Tuning an antibody against ClpS

The target is ClpS, a bacterial adapter protein that delivers substrates to the ATP-dependent Clp protease.

Target sequence: MVRPIQTSSLSPLAVATPRQSPTPVQDRQTIRQPYPHYKVIVLNDDFNTFEHVAKCLMKYIPNMTSDRAWELTYQVDREGQAIVWVGPQEQAELYHLQLGQAGLTMAPLELA

The binding site spans a helical surface and its neighbouring loops. The binder is an antibody Fv, made of the variable domains of a heavy chain (HC) and a light chain (LC).

Starting design: VH: QITLKESGPTLVKPTQTLTLTCTFSGFSLSTKRLQVSWIRQPPGKALEWLASIYSNDRKFYNPSLKSRLTVTKDTSKNQVVLTMTNMDPVDTATYYCARAYGFSLDYWGQGTLVTVSS VL: DIQMTQSPSSLSTSVGDRVTITCRASQDILDDLAWYQQKPGKAPKLLIYDADTLQSGVASRFSGSGSGTDFTFTISSLQPEDVATYFCQQWSFKPATFGQGTKLEIK

In silico complex, binder last:
Amino acid sequence: MVRPIQTSSLSPLAVATPRQSPTPVQDRQTIRQPYPHYKVIVLNDDFNTFEHVAKCLMKYIPNMTSDRAWELTYQVDREGQAIVWVGPQEQAELYHLQLGQAGLTMAPLELA
Amino acid sequence: QITLKESGPTLVKPTQTLTLTCTFSGFSLSTKRLQVSWIRQPPGKALEWLASIYSNDRKFYNPSLKSRLTVTKDTSKNQVVLTMTNMDPVDTATYYCARAYGFSLDYWGQGTLVTVSS
Amino acid sequence: DIQMTQSPSSLSTSVGDRVTITCRASQDILDDLAWYQQKPGKAPKLLIYDADTLQSGVASRFSGSGSGTDFTFTISSLQPEDVATYFCQQWSFKPATFGQGTKLEIK
Repeated sequence: MVRPIQTSSLSPLAVATPRQSPTPVQDRQTIRQPYPHYKVIVLNDDFNTFEHVAKCLMKYIPNMTSDRAWELTYQVDREGQAIVWVGPQEQAELYHLQLGQAGLTMAPLELA
Repeated sequence: QITLKESGPTLVKPTQTLTLTCTFSGFSLSTKRLQVSWIRQPPGKALEWLASIYSNDRKFYNPSLKSRLTVTKDTSKNQVVLTMTNMDPVDTATYYCARAYGFSLDYWGQGTLVTVSS
Repeated sequence: DIQMTQSPSSLSTSVGDRVTITCRASQDILDDLAWYQQKPGKAPKLLIYDADTLQSGVASRFSGSGSGTDFTFTISSLQPEDVATYFCQQWSFKPATFGQGTKLEIK
């Protein structure tokens, strides 16, 4: 198994979802969905250590805290997968590529 | 102050089961990213990782030894226990427990030499 | 398993000299590498983690560098108390594995 070296460490970690409070009448809500959002999903595997998975999440996913990275790492082990980021396609593709190049097992990108 | 100490028999006969206890203080194995690992070192040879146990009770074993190893923990006693079955003279080594923080083994016990001999 | 090969296997040099030890991984482990010092009859001591980060309380004459497959450990000016065996360790992949060690002695 070979993992190329790739680094990028910018953007907020928090899962970006297309949720809005619907206080105004809803025409504005429909206009505010200009881009589809994608889920970046890490799958369980038998060869990466928990420490490596958590480290990759902290390195590549913006605003990823140690506590959150370890929660997600344990979730991947327990549930078989975890959503590690949600947002616009261009960033989702970048993070998916970076995590895969670091050796993590990745699901294909999914629409949010 | 963080400390770990291995305890158990120092002499074991071939085919017997070895049980070692790691007793630690200064931290609790209830914090995420912490784990306790067992590592052995035959005299004059390289270190060999045996097993790890995480705070969520997940356990991992060296695949070459997996059928012989069991690791358990008792968080309330600050103890981790390693059991290794069917001991053989080639298993003669110093056995260490160590705390891993991000798999950096930052605190080690003093080690206990276990000799496997008839 | 990832094999970690250290070079040299032993080294004898003088106080004040610069010491360089290398560690090569059989496949890319990014910077998931630690260096340990082990003195005779003692447990190993962590010196460097994440390939280049000095552990708290460790003397600044110790340093590490590298990523991918090739890693270097350096003692900028050897001191008498540095007589020990030095090990690298990878933890990208299960099982975590150690190099065979480099025995460092003073002439």

On the target, a loop carrying F47, N48 and T49 leads into a helix with F50, E51, H52 and K55, while another helical stretch presents S66, D67, W70, E71, Y74 and D77. Binder residues always carry an HC or LC label, and unlabelled residues belong to the target. Numbering is sequential along each chain and follows no antibody scheme.

All structures and outcomes here are computed predictions, untested by experiment. Each trial mutates the current lead, the best design so far, beginning with the starting design.

1. Problem: What is the expected binding outcome of HC Y54->T with LC F93->L? Solution: Probably greatly diminished binding. HC Y54 lies against F50, E51 and W70 and hydrogen bonds to E51, whereas the shorter threonine reaches only F50. LC L93 keeps the contact with F47 and adds N48. Losing the well-connected tyrosine is a plausible cause, though the pairing prevents a firm assignment. Both mutations are dropped.

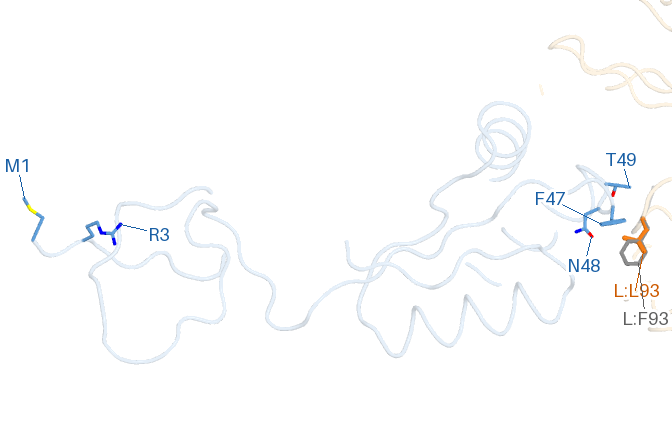
LC F93->L near target F47, N48 and T49, with the old side chain in gray, the new one in orange and target residues in blue. In every panel, a dashed line is a polar contact in that particular model; some don't hold up in repeat predictions, and the text doesn't count them.

2. Problem: Does LC K94->I leave binding unchanged? Solution: No, predicted binding falls sharply. LC K94 rests against N48 and T49, and its backbone hydrogen bonds to the backbone of F47. With isoleucine, the antibody cannot be placed reliably, so there are no new contacts to read. An uncharged, branched side chain may suit this polar loop poorly. The lysine stays.

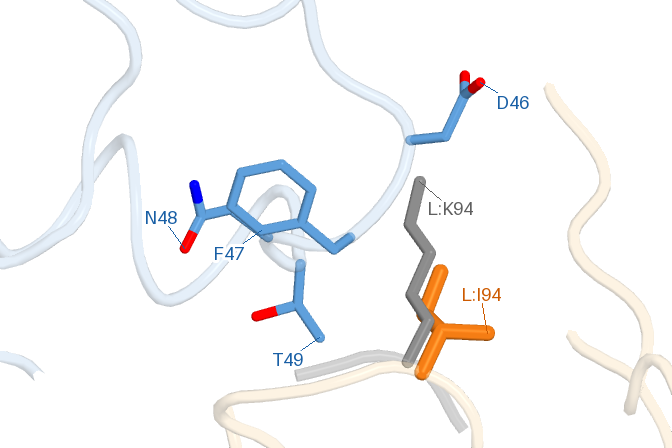
LC K94->I, overlaid on the earlier pose, beside target D46, F47, N48 and T49.

3. Problem: Is LC D31->P with LC K94->T a help, a hindrance, or neither? Solution: A large predicted hindrance. Proline gives up the salt bridge and backbone hydrogen bond that LC D31 makes to K55. LC T94 trades the backbone bond with F47 for hydrogen bonds to T49 and H52. The antibody shifts, and HC Y54 loses W70. New polar contacts elsewhere apparently fail to compensate, and neither mutation is kept.

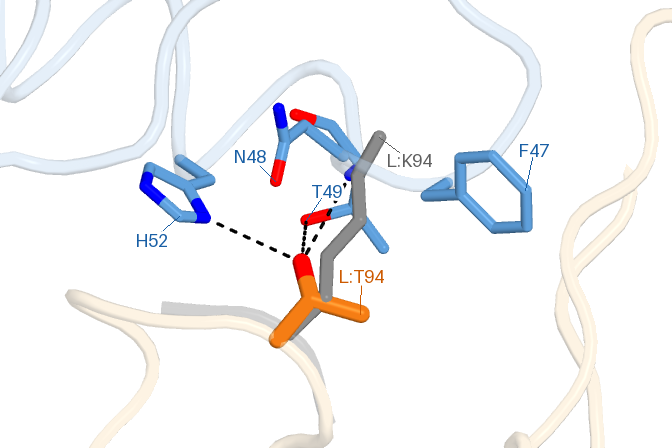
LC K94->T near target F47, T49 and H52, with the old binder overlaid on the new pose.

4. Problem: Does HC R33->F improve binding to the target? Solution: No, it is predicted to be roughly neutral. Phenylalanine preserves the arginine's contact with W70 but cannot make its hydrogen bond to S66. Meanwhile, HC S55 gains a hydrogen bond to Y74. The changes may balance, or the S66 bond may simply matter little. The current lead stands.

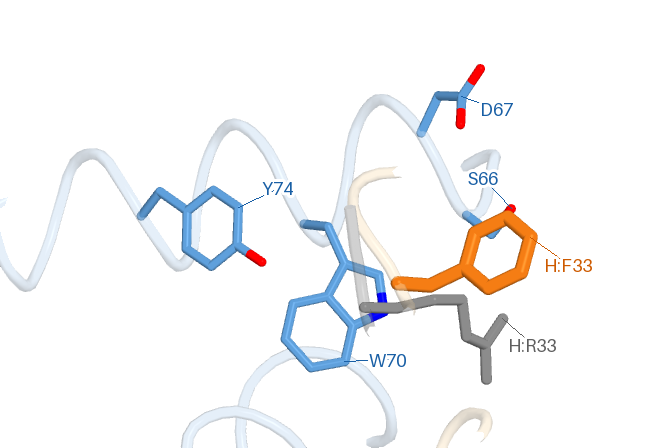
HC R33->F among target S66, D67, W70 and Y74.

5. Problem: If the current lead acquires HC Y54->W and LC S92->Y, which way does binding move? Solution: Far downward, by the prediction. HC Y54 sits among F50, E51 and W70, and LC S92 pairs backbone to backbone with T49. The variant has no dependable binding arrangement. Both replacements are bulkier, so crowding is possible, but neither can be singled out. Both are discarded.

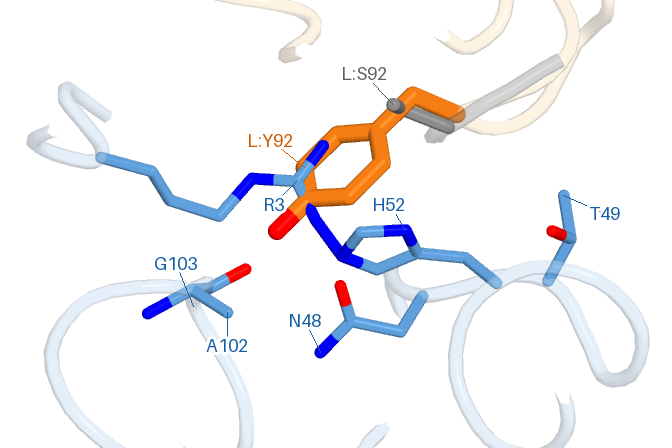
LC S92->Y, overlaid on the earlier pose, near target N48, T49 and H52.

6. Problem: Does the LC K94->Y variant lose affinity for the target? Solution: Yes, predicted affinity is lost. Tyrosine retains the backbone bond with F47 and the contacts with N48 and T49. Elsewhere, a few contacts form, while HC Y54 loses W70 and LC W91 loses K55. The local contacts do not explain the decline, though the missing positive charge could contribute. The mutation is set aside.

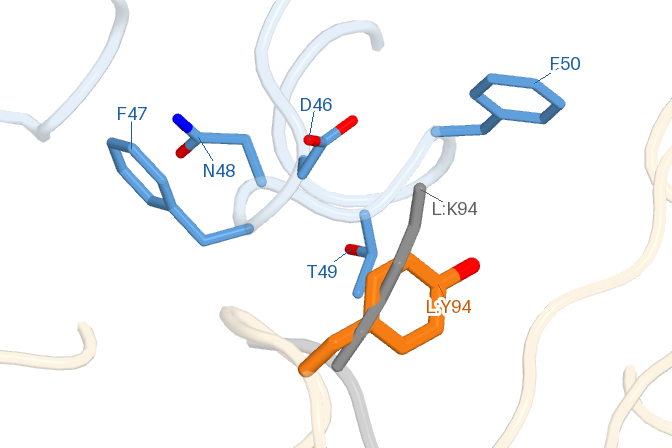
LC K94->Y beside target D46, F47, N48 and T49.

7. Problem: What is the expected outcome of HC F60->L with LC D32->K? Solution: Probably much weaker binding. In the current lead, HC F60 meets the ring of F50, while LC D32 hydrogen bonds to H52 and forms a salt bridge with K55. No trustworthy complex emerges for the variant. A lysine facing K55 may be repelled, and leucine may cover F50 less well, but the effects cannot be separated. Neither mutation advances.

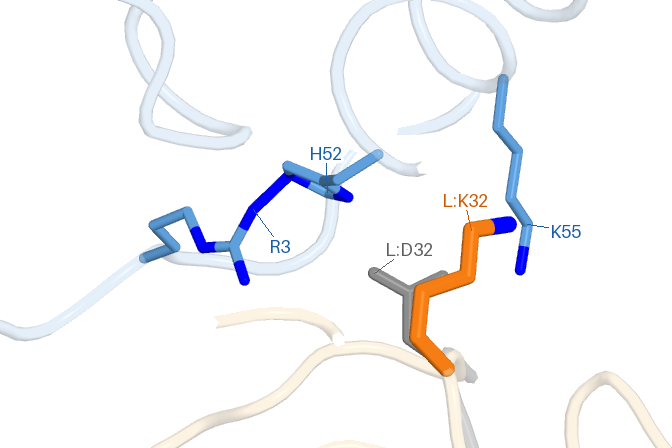
LC D32->K, overlaid on the earlier pose, with target R3, H52 and K55.

8. Problem: Does LC F93->W leave binding unchanged? Solution: Yes, predicted binding is about the same. LC F93 contacts F47, and the larger tryptophan also reaches M1, V2, R3 and P4 at the target's N terminus. A chain end is often mobile, which could be why covering it brings no clear reward. The phenylalanine remains.

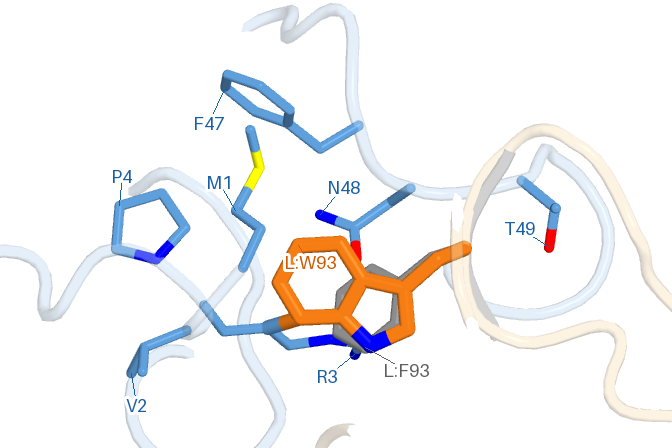
LC F93->W with target M1, V2, R3, P4 and F47.

9. Problem: What is the verdict on HC R33->Y with LC S92->D: help, hindrance, or neither? Solution: A hindrance to modelled binding. HC Y33 keeps W70 but loses the hydrogen bond to S66. LC D92 hydrogen bonds to H52 in place of the serine's backbone pairing with T49. Since an aromatic replacement for HC R33 is tolerated in trial 4, suspicion leans toward the light-chain mutation, without proof. The pair is dropped.

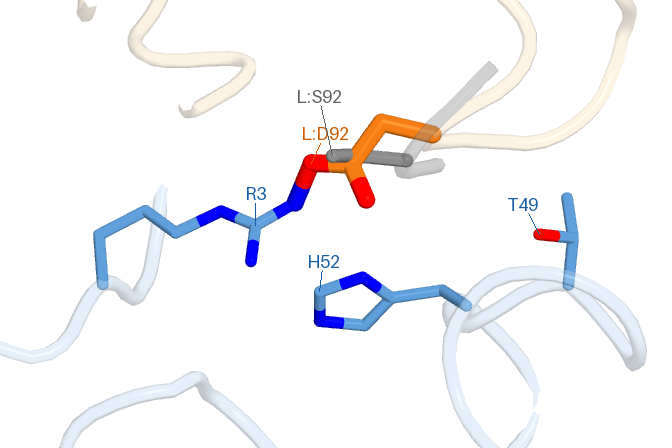
LC S92->D near target R3, T49 and H52.

10. Problem: Does LC D32->N improve binding? Solution: No, it makes predicted binding worse. Asparagine is nearly the same size as aspartate and hydrogen bonds to both H52 and K55, but it cannot form the salt bridge with K55. Nearby, LC W91 loses K55 and LC K94 loses N48. This close comparison suggests that the negative charge itself matters. The aspartate stays.

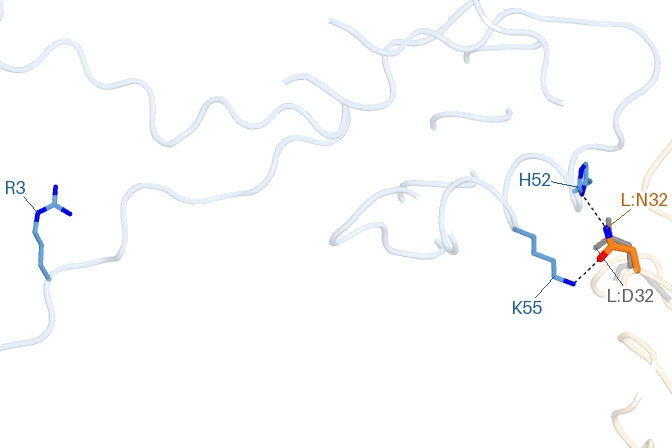
LC D32->N beside target R3, H52 and K55.

11. Problem: If the current lead takes on HC R58->L, which way does binding move? Solution: Downward, according to the prediction. The arginine does two jobs, lying against F50 and forming a salt bridge with D77. Leucine keeps F50 and picks up Y74 but lets go of D77. The added nonpolar contact seems a poor exchange for the charge pair, and the arginine is retained.

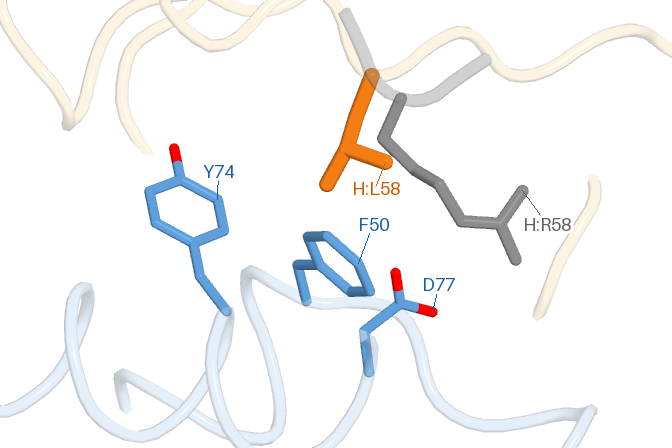
HC R58->L among target F50, Y74 and D77.

12. Problem: Does the LC K94->S variant lose affinity? Solution: Yes, computed affinity drops. Serine holds the backbone bond with F47 and leans on that residue, but the contacts with N48 and T49 disappear and the antibody shifts. Lost reach cannot be the whole story at this position, since tyrosine keeps those contacts and also falls short. Lysine's mix of length, flexibility and charge may be what fits, and it is kept.

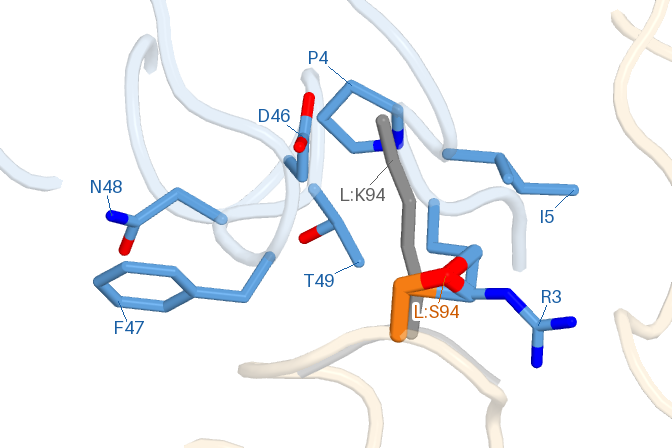
LC K94->S near target D46, F47, N48 and T49.

13. Problem: What outcome is expected from HC G102->V with LC K94->Y? Solution: Probably diminished binding. HC G102 only grazes E51, and valine finds no consistent partner on the target. LC Y94 preserves the lysine's loop contacts, while LC W91 again loses K55. The result resembles that of the tyrosine alone, with no sign of rescue by valine. Both mutations are left behind.

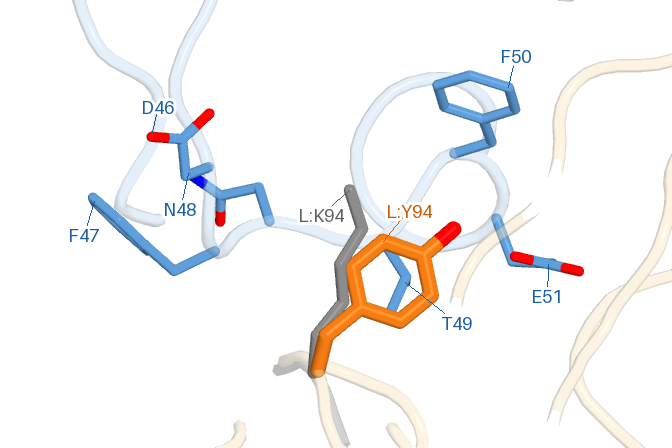
LC K94->Y alongside the target stretch from D46 to E51.

14. Problem: Does HC F103->R leave binding unchanged? Solution: No, predicted binding goes down steeply. HC F103 rests against E51, so arginine might look like a natural salt-bridge partner, yet the variant yields no reliable placement on the target. Perhaps the space cannot accommodate a long, charged side chain, though there are no contacts to confirm this. The current lead holds.

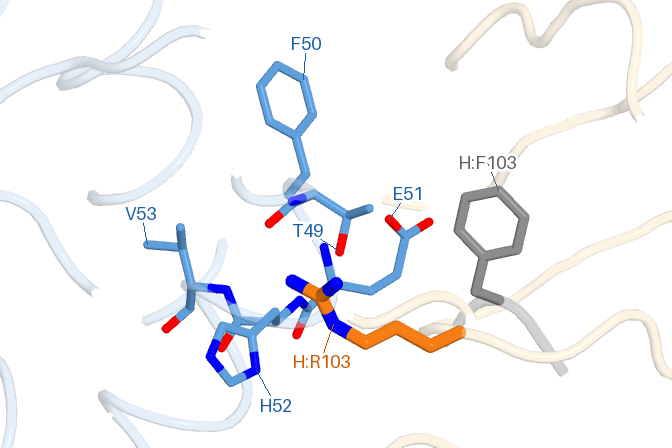
HC F103->R, overlaid on the earlier pose, near target F50, E51 and H52.

15. Problem: Is HC K32->I a help, a hindrance, or neither? Solution: A help to predicted binding. The lysine contacts only Y74, whereas isoleucine nestles against W70, E71 and Y74. A branched, nonpolar side chain plausibly fits this aromatic helix face better. HC F103 loosens from E51, HC R33 gains a salt bridge with D67, and HC S55 hydrogen bonds to Y74. Those two bonds also appear in variants that bring no gain, so the new packing is the likelier explanation. This variant becomes the current lead.

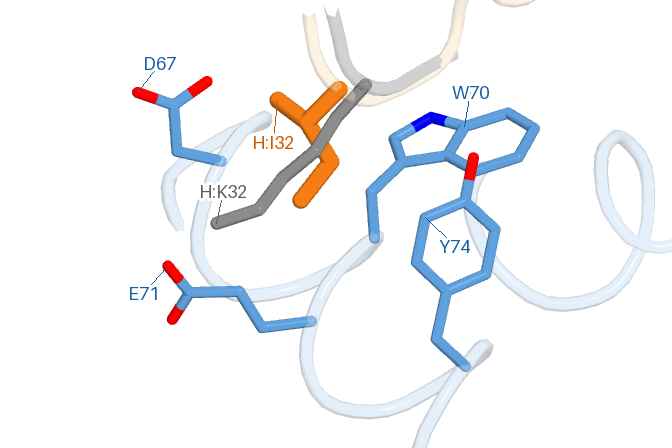
HC K32->I with target D67, W70, E71 and Y74.

16. Problem: Does HC G102->R with LC L30->F improve binding? Solution: No, the prediction is roughly neutral. HC G102 just brushes E51 and W70, and arginine makes no lasting target contact. LC F30 keeps the leucine's contact with A102 and adds H52. Elsewhere, HC F103 regains E51 while LC W91 loses K55. These small exchanges may cancel, and neither mutation is adopted.

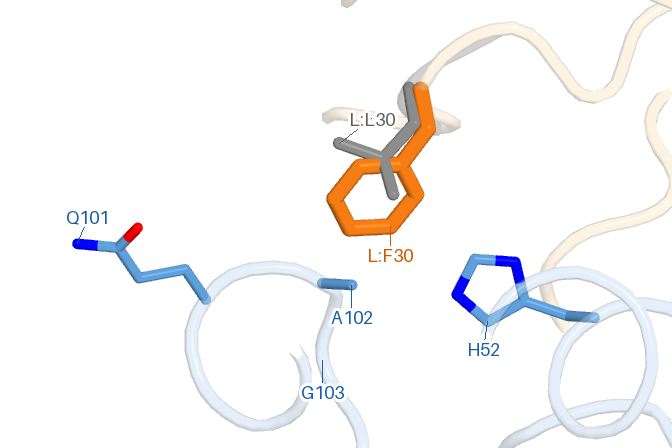
LC L30->F near target H52, Q101, A102 and G103.

17. Problem: If the current lead acquires HC F103->S and LC W91->Y, which way does binding move? Solution: Upward, by the prediction. HC S103 only skims E51, like the phenylalanine it replaces. LC Y91 keeps the backbone hydrogen bond to T49 but sheds the tryptophan's contacts with E51 and K55, and HC Q35 loses its bond to E51. In return, LC Q27 hydrogen bonds to the backbones of M1 and V2, and LC L30 reaches H52. Smaller side chains may let the antibody settle differently, but the contacts give no clear explanation and neither mutation is tested alone. Both join the current lead.

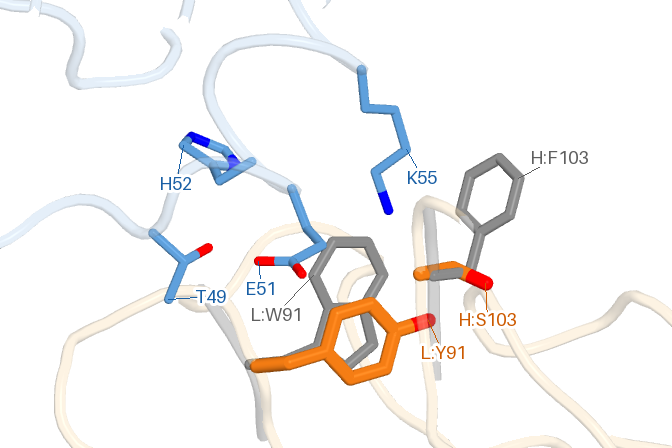
LC W91->Y and HC F103->S with target T49, E51, H52 and K55.

18. Problem: Does the variant with HC Y54->F and HC N56->L lose affinity? Solution: Yes, modelled affinity is lost. HC F54 keeps F50 and W70 and adds Y74, but it loses the tyrosine's contact and hydrogen bond with E51. HC L56 stays against Y74 and adds a backbone hydrogen bond to it. HC Q35 regains E51, while HC R33 loses its bonds to D67 and Y74. The missing hydroxyl is a reasonable suspect, though the leucine may share responsibility. Neither mutation is kept.

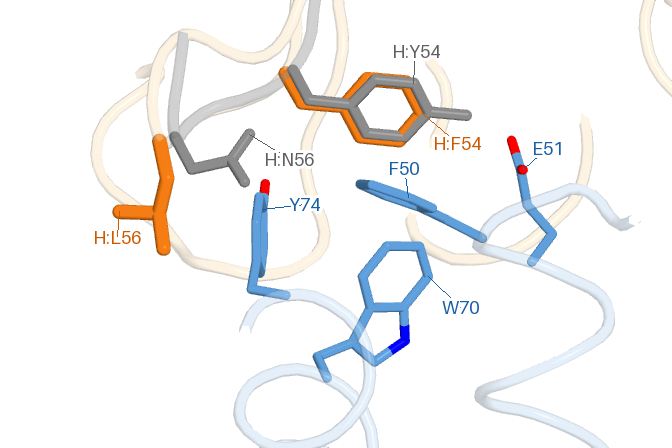
HC Y54->F and HC N56->L among target F50, E51, W70 and Y74.

The best design overall comes from trial 17. It carries HC K32->I, HC F103->S and LC W91->Y, and is predicted to bind far better than the starting design, with a confidently modelled interface.

Final design: VH: QITLKESGPTLVKPTQTLTLTCTFSGFSLSTIRLQVSWIRQPPGKALEWLASIYSNDRKFYNPSLKSRLTVTKDTSKNQVVLTMTNMDPVDTATYYCARAYGSSLDYWGQGTLVTVSS VL: DIQMTQSPSSLSTSVGDRVTITCRASQDILDDLAWYQQKPGKAPKLLIYDADTLQSGVASRFSGSGSGTDFTFTISSLQPEDVATYFCQQYSFKPATFGQGTKLEIK

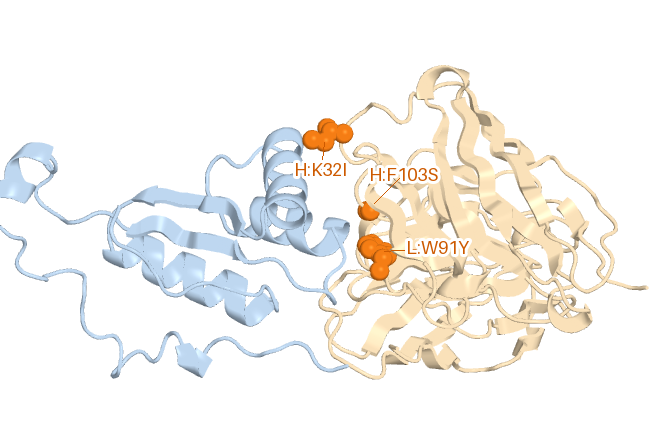
The whole final complex, with the target in pale blue, the binder in pale orange and the side chains that differ from the start as orange spheres.

So what does ClpS want from a binder? On the heavy-chain side, the predictions favor covering the aromatic surface of F50, W70 and Y74. Nonpolar HC I32 is the one gain traced to a single mutation, and it works alongside the rings of HC Y54 and HC F60. Polar partners complete the patch: the HC Y54 hydroxyl serves E51, and positively charged HC R58 pairs with D77.

On the light-chain side, the predictions favor acids around K55, supplied by LC D31, LC D32 and LC D50, with the clearest evidence at LC D32. They also favor preserving the backbone hydrogen bonds from LC Y91, LC S92 and LC K94 to the loop at F47 and T49. The smaller HC S103 and LC Y91 are favored as a pair.

The changes to avoid are replacing LC K94, removing the charge of LC D32 or HC R58, and putting arginine at HC position 103. Every variant that alters HC Y54 also fares worse, though always with a second mutation. Extra contact alone, as with tryptophan at LC position 93, is not enough to raise predicted binding.